# Refining a nanobody against flagellar protein FlgN

The target was flagellar protein FlgN from a Pseudomonadota bacterium.

Target sequence: MGKSNADDAIRFANELHNLLELEFEALKLQKLSEIESIQEKKIPLLEYLNADSIKANVQETDGEADWESFKSIISECKSAHRRNEILVNRRIESIKNALNTLTGENRDDELEMYDKLGKLAQKKNSKGILEA

Starting nanobody, numbered sequentially along its chain: QVQLQESGGGLVQAGGSLRLSCAASGRTASSYLIGWFRQAPGKEREFVAAVSGTGLITYNADSVKGRFTISRDNAKNTVSLQMNSLKPEDTAVYYCAASKGWSGSPSSYAYWGQGTQVTVSS

This is the structural model for those sequences.
Amino acid sequence: MGKSNADDAIRFANELHNLLELEFEALKLQKLSEIESIQEKKIPLLEYLNADSIKANVQETDGEADWESFKSIISECKSAHRRNEILVNRRIESIKNALNTLTGENRDDELEMYDKLGKLAQKKNSKGILEA
Amino acid sequence: QVQLQESGGGLVQAGGSLRLSCAASGRTASSYLIGWFRQAPGKEREFVAAVSGTGLITYNADSVKGRFTISRDNAKNTVSLQMNSLKPEDTAVYYCAASKGWSGSPSSYAYWGQGTQVTVSS
Repeated sequence: MGKSNADDAIRFANELHNLLELEFEALKLQKLSEIESIQEKKIPLLEYLNADSIKANVQETDGEADWESFKSIISECKSAHRRNEILVNRRIESIKNALNTLTGENRDDELEMYDKLGKLAQKKNSKGILEA
Repeated sequence: QVQLQESGGGLVQAGGSLRLSCAASGRTASSYLIGWFRQAPGKEREFVAAVSGTGLITYNADSVKGRFTISRDNAKNTVSLQMNSLKPEDTAVYYCAASKGWSGSPSSYAYWGQGTQVTVSS
């Protein structure tokens, strides 16, 4: 877990970044089941990346090349996460505005999307390393 | 550079099980996602399952979901595909392949093994 784990941390950060890019595509295409699957896959990556040992290594090794590479990847993850949050919030607002005119199966589909995106917007796991 | 070598193929009756292994060697092999693809005679190579470099993220084709389990042991530099409830339509040459990131497309994989034959008899 200590100093040699910069390579591991970089690997975990890169996998999170890949998931955030897949999430963006799934959001654009409104593929609800893919969006949900991606959230489940993020959990173990975020557990690792949010550990106190990772935070300590980042603080104690400021300027070290491998940990600077890790911080750069995390910065990319923060940007991708913010982009995805913006898209989620825009979609939620669009659905709210449209619900008064939709009926039947179309309304039911949009209500399901609204519920799932609302839960996504509230997930606490997006606050840790993606906000610091 | 990554080198991949499959093992564990063979002949098995329908309903049976096989476990395939992919030995991944090379300086950065543990950073690659490893996927399994299969190709039956006269058909296109198709995605079966993949596991990320950390081993924490897996992907499965719908046709094998619930029957095949992919896993990774970085200490042994191996990726395993446990195949249960095998059907005649699972008969194919199985290949492991390495990629920098997730894709279901064979064209995204830079390194390939030689393949191992799996034959499921009815």

All structures and effects on binding described here were computed, not measured.

## Step 1: K100→Y

K100, in the nanobody's CDR3 loop, only grazed target N18. With tyrosine there, the design scored below the starting sequence, which remained the baseline. The variant could not be placed reliably on FlgN, so no contacts explained the loss.

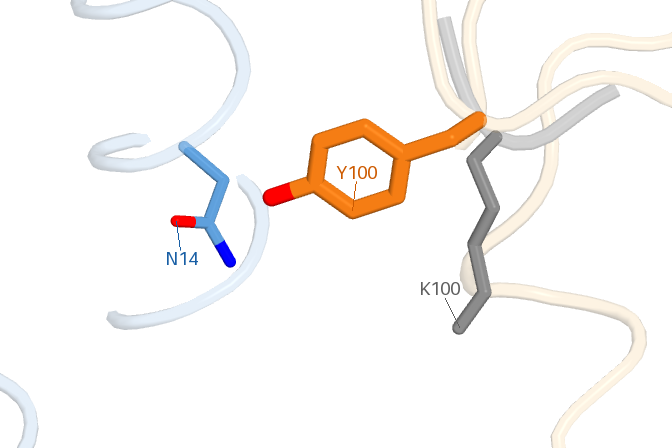
K100→Y near target N14, with the old side chain in gray, the new one in orange and the target in blue. Only one of the repeated predictions is pictured each time, with dashes for its possible hydrogen bonds; a bond that most other predictions lack is treated as absent in the text.

## Step 2: S30→R + S52→N + G53→P

S30 in CDR1 lightly touched target R11. In CDR2, S52 and the backbone of G53 both hydrogen-bonded to target E15. Predicted affinity fell with the three replacements, and no dependable pose emerged. Proline lacks a backbone NH and may have removed a bond to E15, but its effect could not be separated from the others.

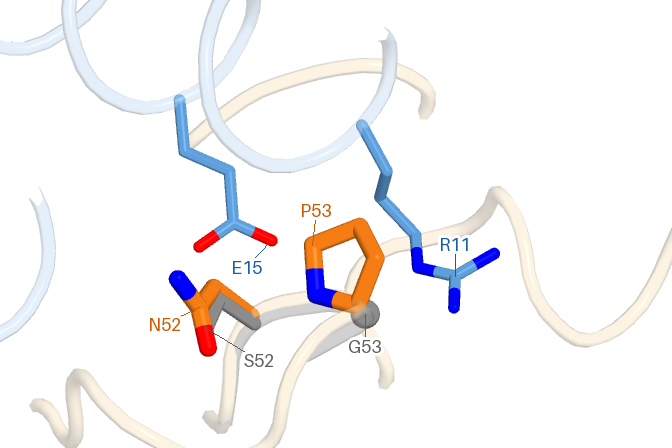
S52→N and G53→P overlaid on the earlier design's pose, with target R11 and E15.

## Step 3: W102→F

W102 in CDR3 rested against target L22. The phenylalanine variant scored far above the baseline and took its place.

F102 kept the L22 contact and added a backbone hydrogen bond to target N18. Elsewhere, binder S52 settled against target E15, while binder I57 left target L19. The smaller ring probably preserved the hydrophobic contact while letting the loop's backbone approach the helix.

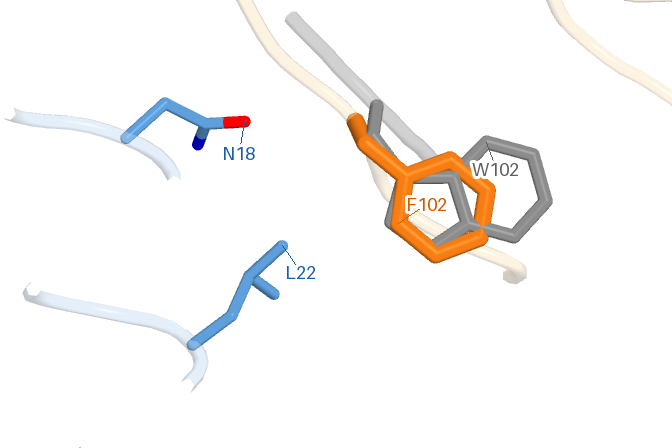
W102→F beside target N18 and L22.

## Step 4: G53→S

Binder G53 held target E15 through a backbone hydrogen bond. Serine was expected to reduce affinity sharply. S53 made the same bond, so the contacts did not account for the drop. Glycine can adopt backbone angles that strain other residues, and this turn of CDR2 may have depended on that freedom.

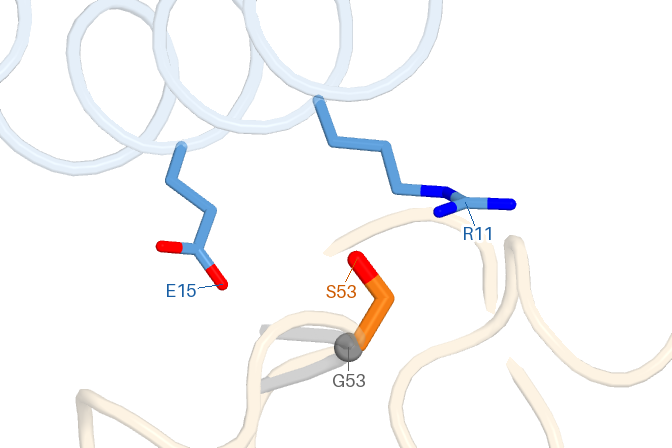
G53→S with target R11 and E15.

## Step 5: S31→N + T54→L + G101→L

S31 in CDR1 brushed target R11, and G101 in CDR3 brushed target N18. T54 in CDR2 lay against target R11, F12 and E15, bonding to E15 through both backbone and side chain. Predicted affinity rose, and all three replacements were carried forward.

In a shifted pose, N31 met target I10 and R11 and made a backbone hydrogen bond to N14. L54 kept threonine's contacts except the side-chain bond, and L101 covered target H17 and N18. Binder R27 gained salt bridges to target D7 and D66, and binder L56 traded its contact with target F12 for a backbone bond to E15. Binder S52 and I57 lost their packing against target E15 and K41, respectively. Broader contact from CDR1 and CDR3 plausibly outweighed these losses, though no single replacement could be credited.

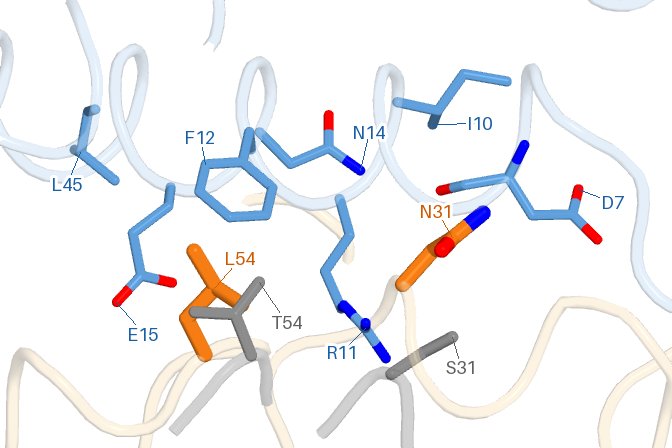
T54→L and S31→N among target D7, I10, R11, F12, N14, E15 and L45.

## Step 6: G55→P

G55 in CDR2 made only glancing contact with target E15. Proline scored far below the baseline. P55 pressed against target F12 and L45, but the nanobody sat in a different pose. The rigid ring may have reshaped the loop, costing more than the new hydrophobic contacts returned.

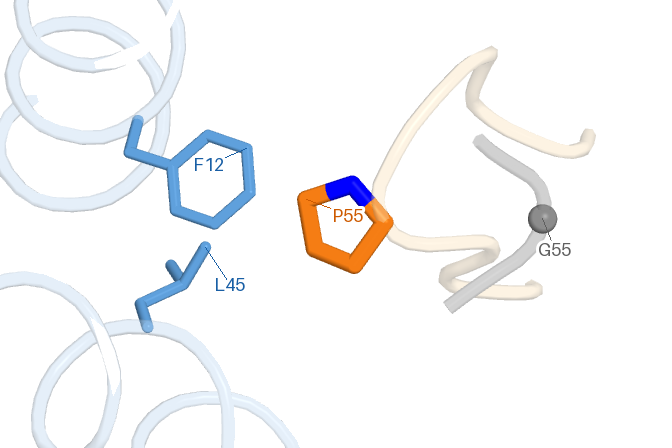
G55→P with target F12 and L45, the earlier binder overlaid on the new pose.

## Step 7: K100→R

By now, binder K100 made a backbone hydrogen bond to target N18. Arginine was expected to enhance affinity, and it joined the baseline.

R100 retained that bond, hydrogen-bonded to target N14 and H17, lay against N14 and I73, and formed a salt bridge with E76. Lysine carries the same charge, so the gain probably came from arginine's reach and its flat guanidinium group, which can donate hydrogen bonds in several directions. The tyrosine tried earlier offered neither that group nor the charge.

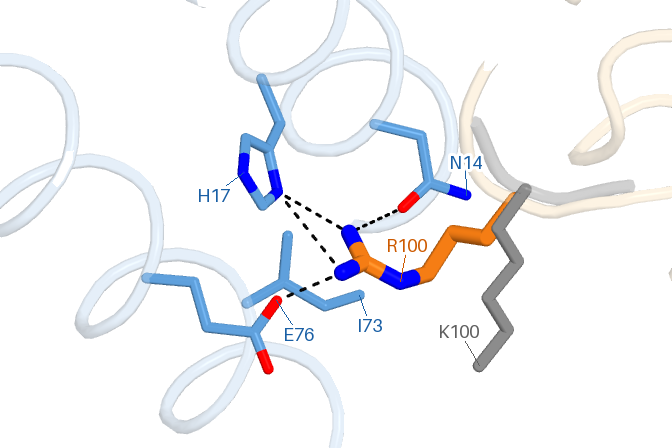
K100→R with target N14, H17, I73 and E76.

## Step 8: S52→Y

S52 in CDR2 supplied one of the hydrogen bonds to target E15. Predicted affinity fell steeply with tyrosine, and the variant's placement was uncertain. Both residues carry a hydroxyl, but tyrosine holds it beyond a large ring that may not have fitted so close to the helix.

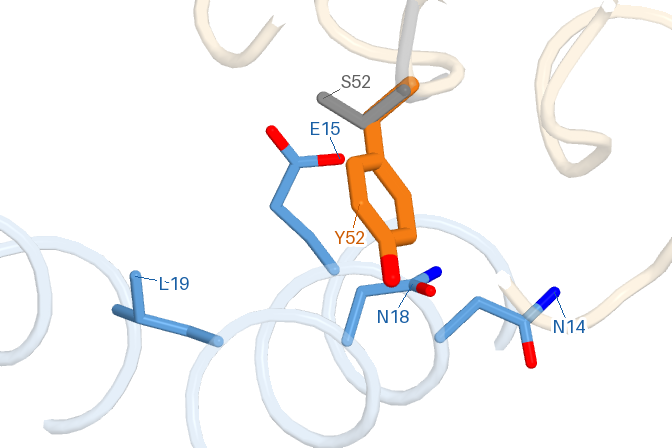
S52→Y overlaid on the earlier design's pose, with target N14, E15, N18 and L19.

## Step 9: G53→A + I57→T + Y59→D

Within CDR2, G53 bonded to target E15, I57 leaned on target N18 and L19, and Y59 skimmed target N18 and L22. The combination scored far below the baseline.

A53 lost the backbone bond, T57 moved to target L22, and D59 found no lasting partner. Binder F102 gained packing against target N18, while binder R100 lost it against target I73. A looser hold on E15 and L19 was a plausible cause, but the replacements were not tested individually.

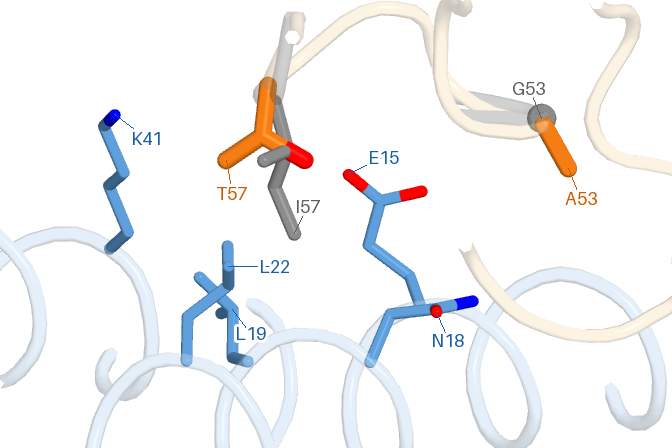
I57→T and G53→A with target E15, N18, L19, L22 and K41.

## Step 10: G53→Y

Binder G53, with its backbone bond to target E15, was next exchanged for tyrosine. Predicted affinity fell.

Y53 kept the bond and lay against target R11 and N14. CDR1 changed partners: S30 gained contacts with target D7, I10 and N14, but binder N31 lost target R11 and N14, and binder R27 lost its bridge to target D7. The ring's packing may have partly repaid the loss of glycine, which would explain why it cost less than serine had.

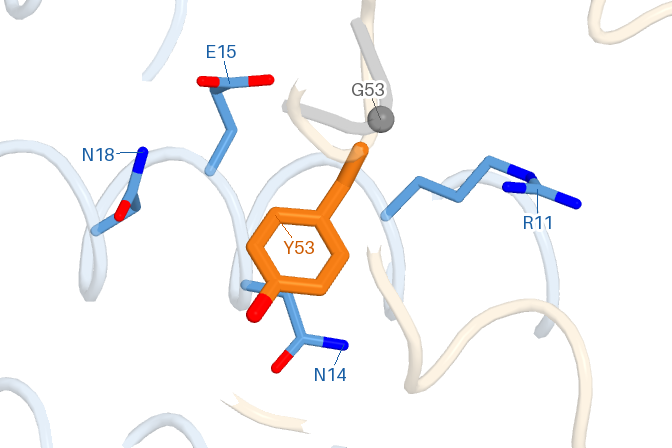
G53→Y beside target R11, N14, E15 and N18.

## Step 11: L54→T + R100→K + G104→Y

Binder L54 covered target R11, F12 and E15, and binder R100 engaged target N14, H17, N18, I73 and E76. G104 in CDR3 had no stable contact. Restoring the first two to their starting residues while adding Y104 was expected to reduce affinity greatly.

The pose shifted. T54 bonded to target E15 through its side chain instead of its backbone, and Y104 bonded to target E34. However, K100 held nothing consistently, and binder R27 lost both salt bridges. These losses probably outweighed the new bond and some added CDR2 packing, although each replacement's share was unknown.

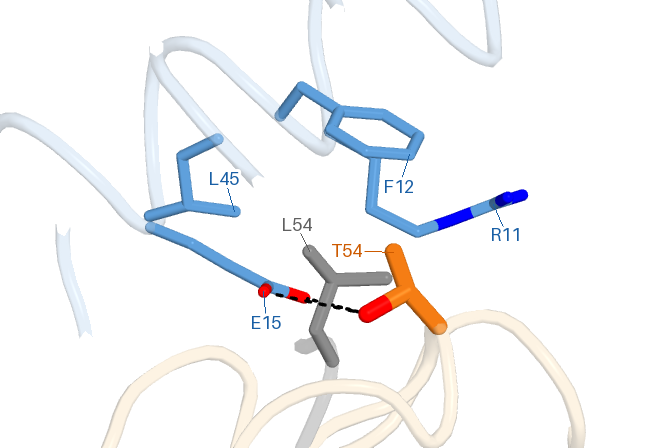
L54→T with target R11, F12, E15 and L45.

## Step 12: S30→Y

S30 in CDR1 hydrogen-bonded to target R11. Tyrosine left predicted affinity essentially unchanged, and the baseline kept serine.

Y30 touched target K3 and R11 and bonded to R11 through its backbone. Binder N74 also gained a bond to R11, but binder R72 came close to that same positive side chain. Repulsion may have cancelled the benefit of the added contacts.

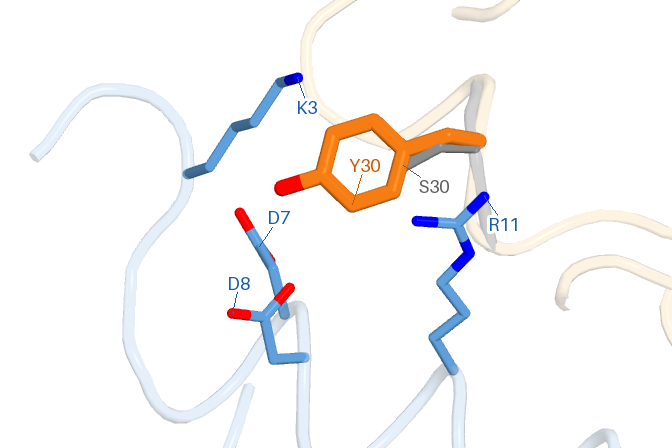
S30→Y near target K3, D7, D8 and R11.

## Step 13: G53→R

Arginine replaced binder G53, whose backbone bonded to target E15. The variant scored far below the baseline and had no trustworthy pose to interpret. Placing a positive charge near E15 might look attractive, but target R11 was also nearby, and the result again suggested a need for glycine.

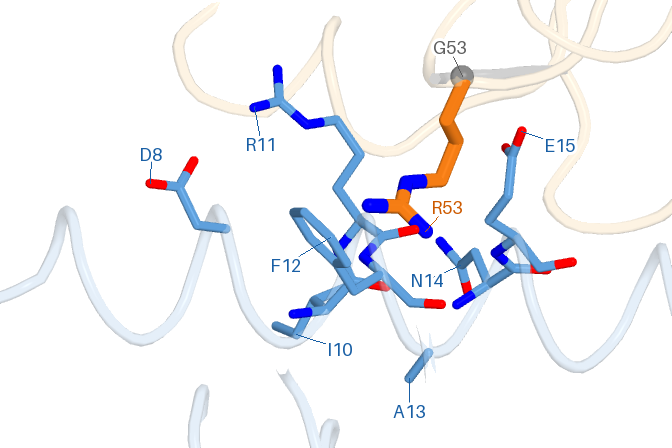
G53→R overlaid on the earlier design's pose, with target residues including R11, N14 and E15.

## Step 14: L54→Y

L54 in CDR2 nestled against target R11, F12 and E15, with a backbone bond to E15. With tyrosine, predicted affinity fell a long way.

Y54 kept the bond but exchanged target F12 for N14 as the pose shifted. Binder L56 picked up F12, and binder I57 and T58 reached target K41. Meanwhile, binder R27 lost both salt bridges and binder N31 left target R11. Bulkier than threonine or leucine, the ring probably pushed the nanobody into a position that suited CDR1 poorly.

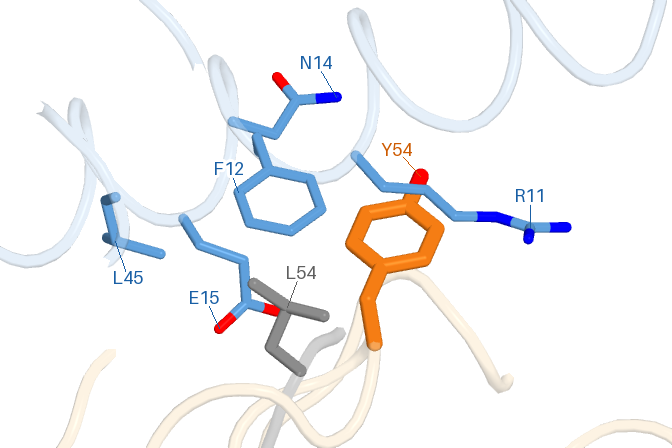
L54→Y with target R11, F12, N14, E15 and L45.

## Step 15: L33→G

L33 in CDR1 scarcely reached target N18. Glycine scored below the baseline and made no persistent contact with FlgN. So small a change in contact explained little, and leucine may instead have helped support the neighboring loops.

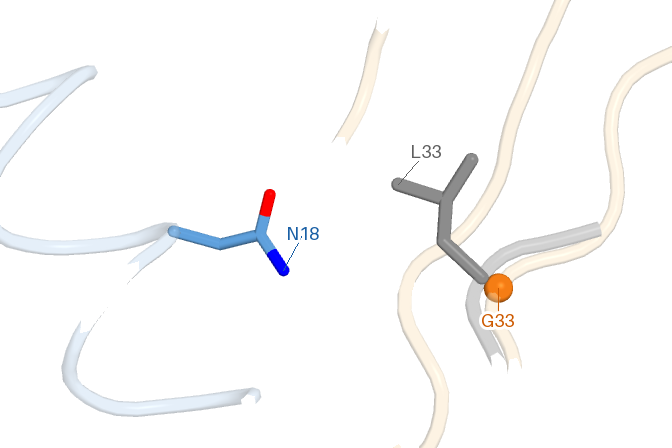
L33→G near target N18.

## Step 16: I57→T + L101→I + F102→L

Binder I57 lay on target N18 and L19, binder L101 lay on target H17 and N18, and the backbone of binder F102 bonded to N18. Together, the replacements were expected to reduce affinity severely.

T57 gave up its packing for a hydrogen bond to target E15, and I101 only grazed leucine's former partners. L102 kept the backbone bond and touched target L22. Binder N31, G53 and R100 lost interactions with target R11, E15 and H17, respectively. Poorer fit around N18 may have spread across the interface, though no one replacement was shown to be responsible.

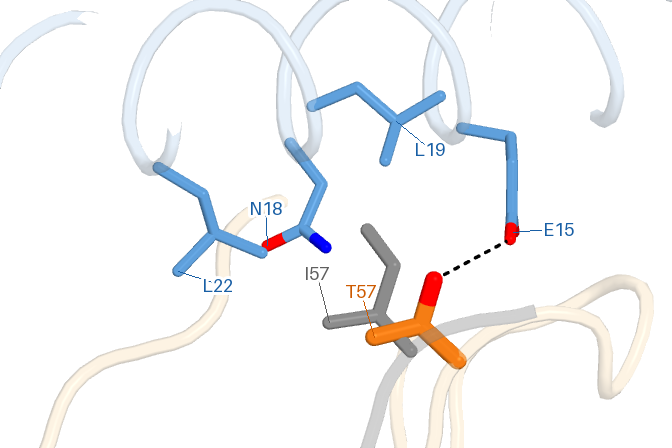
I57→T beside target E15, N18, L19 and L22.

## Step 17: G53→E + G55→P + R100→K

Binder G53 bonded to target E15, binder G55 just touched it, and binder R100 linked target N14, H17 and N18 with I73 and E76. The triple variant scored far below the baseline.

In a different pose, E53 merely brushed target R11, P55 lay against target F12, E15 and L45, and K100 had no stable partner. G55→P had been costly alone, and lysine had already scored below arginine, so both probably contributed. Repulsion between binder E53 and target E15 may have added to the cost.

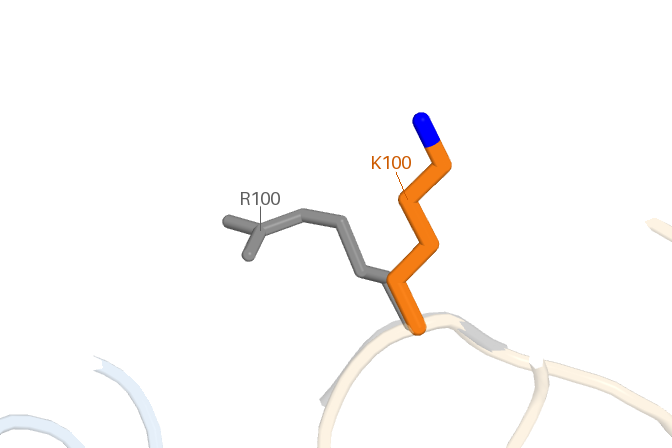
R100→K with the earlier binder overlaid on the new pose and no target residue near enough to draw.

## What the predictions favored

The best design came from step 7. It carried S31→N + T54→L + K100→R + G101→L + W102→F, scored far above the starting nanobody and had a confidently predicted interface.

Final sequence: QVQLQESGGGLVQAGGSLRLSCAASGRTASNYLIGWFRQAPGKEREFVAAVSGLGLITYNADSVKGRFTISRDNAKNTVSLQMNSLKPEDTAVYYCAASRLFSGSPSSYAYWGQGTQVTVSS

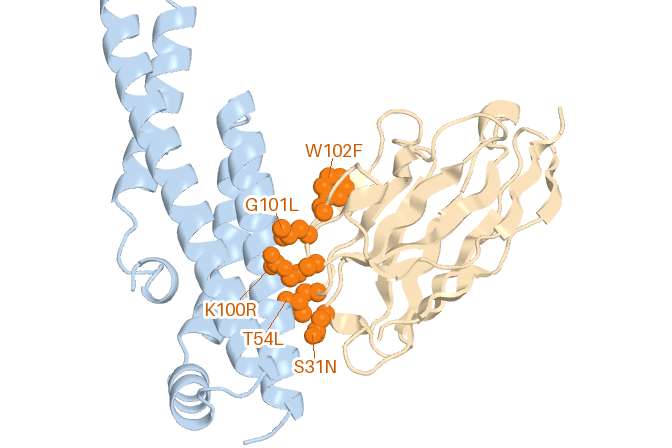
The whole final complex, with FlgN in pale blue, the nanobody in pale orange and side chains that differ from the start as orange spheres.

The predictions favored a compact CDR2 that surrounded target E15 with hydrogen bonds, from a small serine at 52 and the backbones of G53, L54 and L56. Aliphatic side chains flanked these bonds: L54 against target R11 and F12, L56 against target L45, and I57 against target N18 and L19.

In CDR3, they favored arginine at 100 to reach target N14, H17, I73 and E76, and phenylalanine over tryptophan at 102, whose backbone bonded to target N18. Each preference was supported by a single replacement. Binder L101, against target H17 and N18, and binder N31, against target I10 and R11, were favored as a group with L54. In CDR1, a positive R27 paired with target D7 and D66.

The predictions argued against replacing binder G53, putting tyrosine at 52, 54 or 100, stiffening position 55 with proline, or removing the side chain of L33. They favored new contacts when the bonds around target E15, the R100 network and the R27 salt bridges could form alongside them.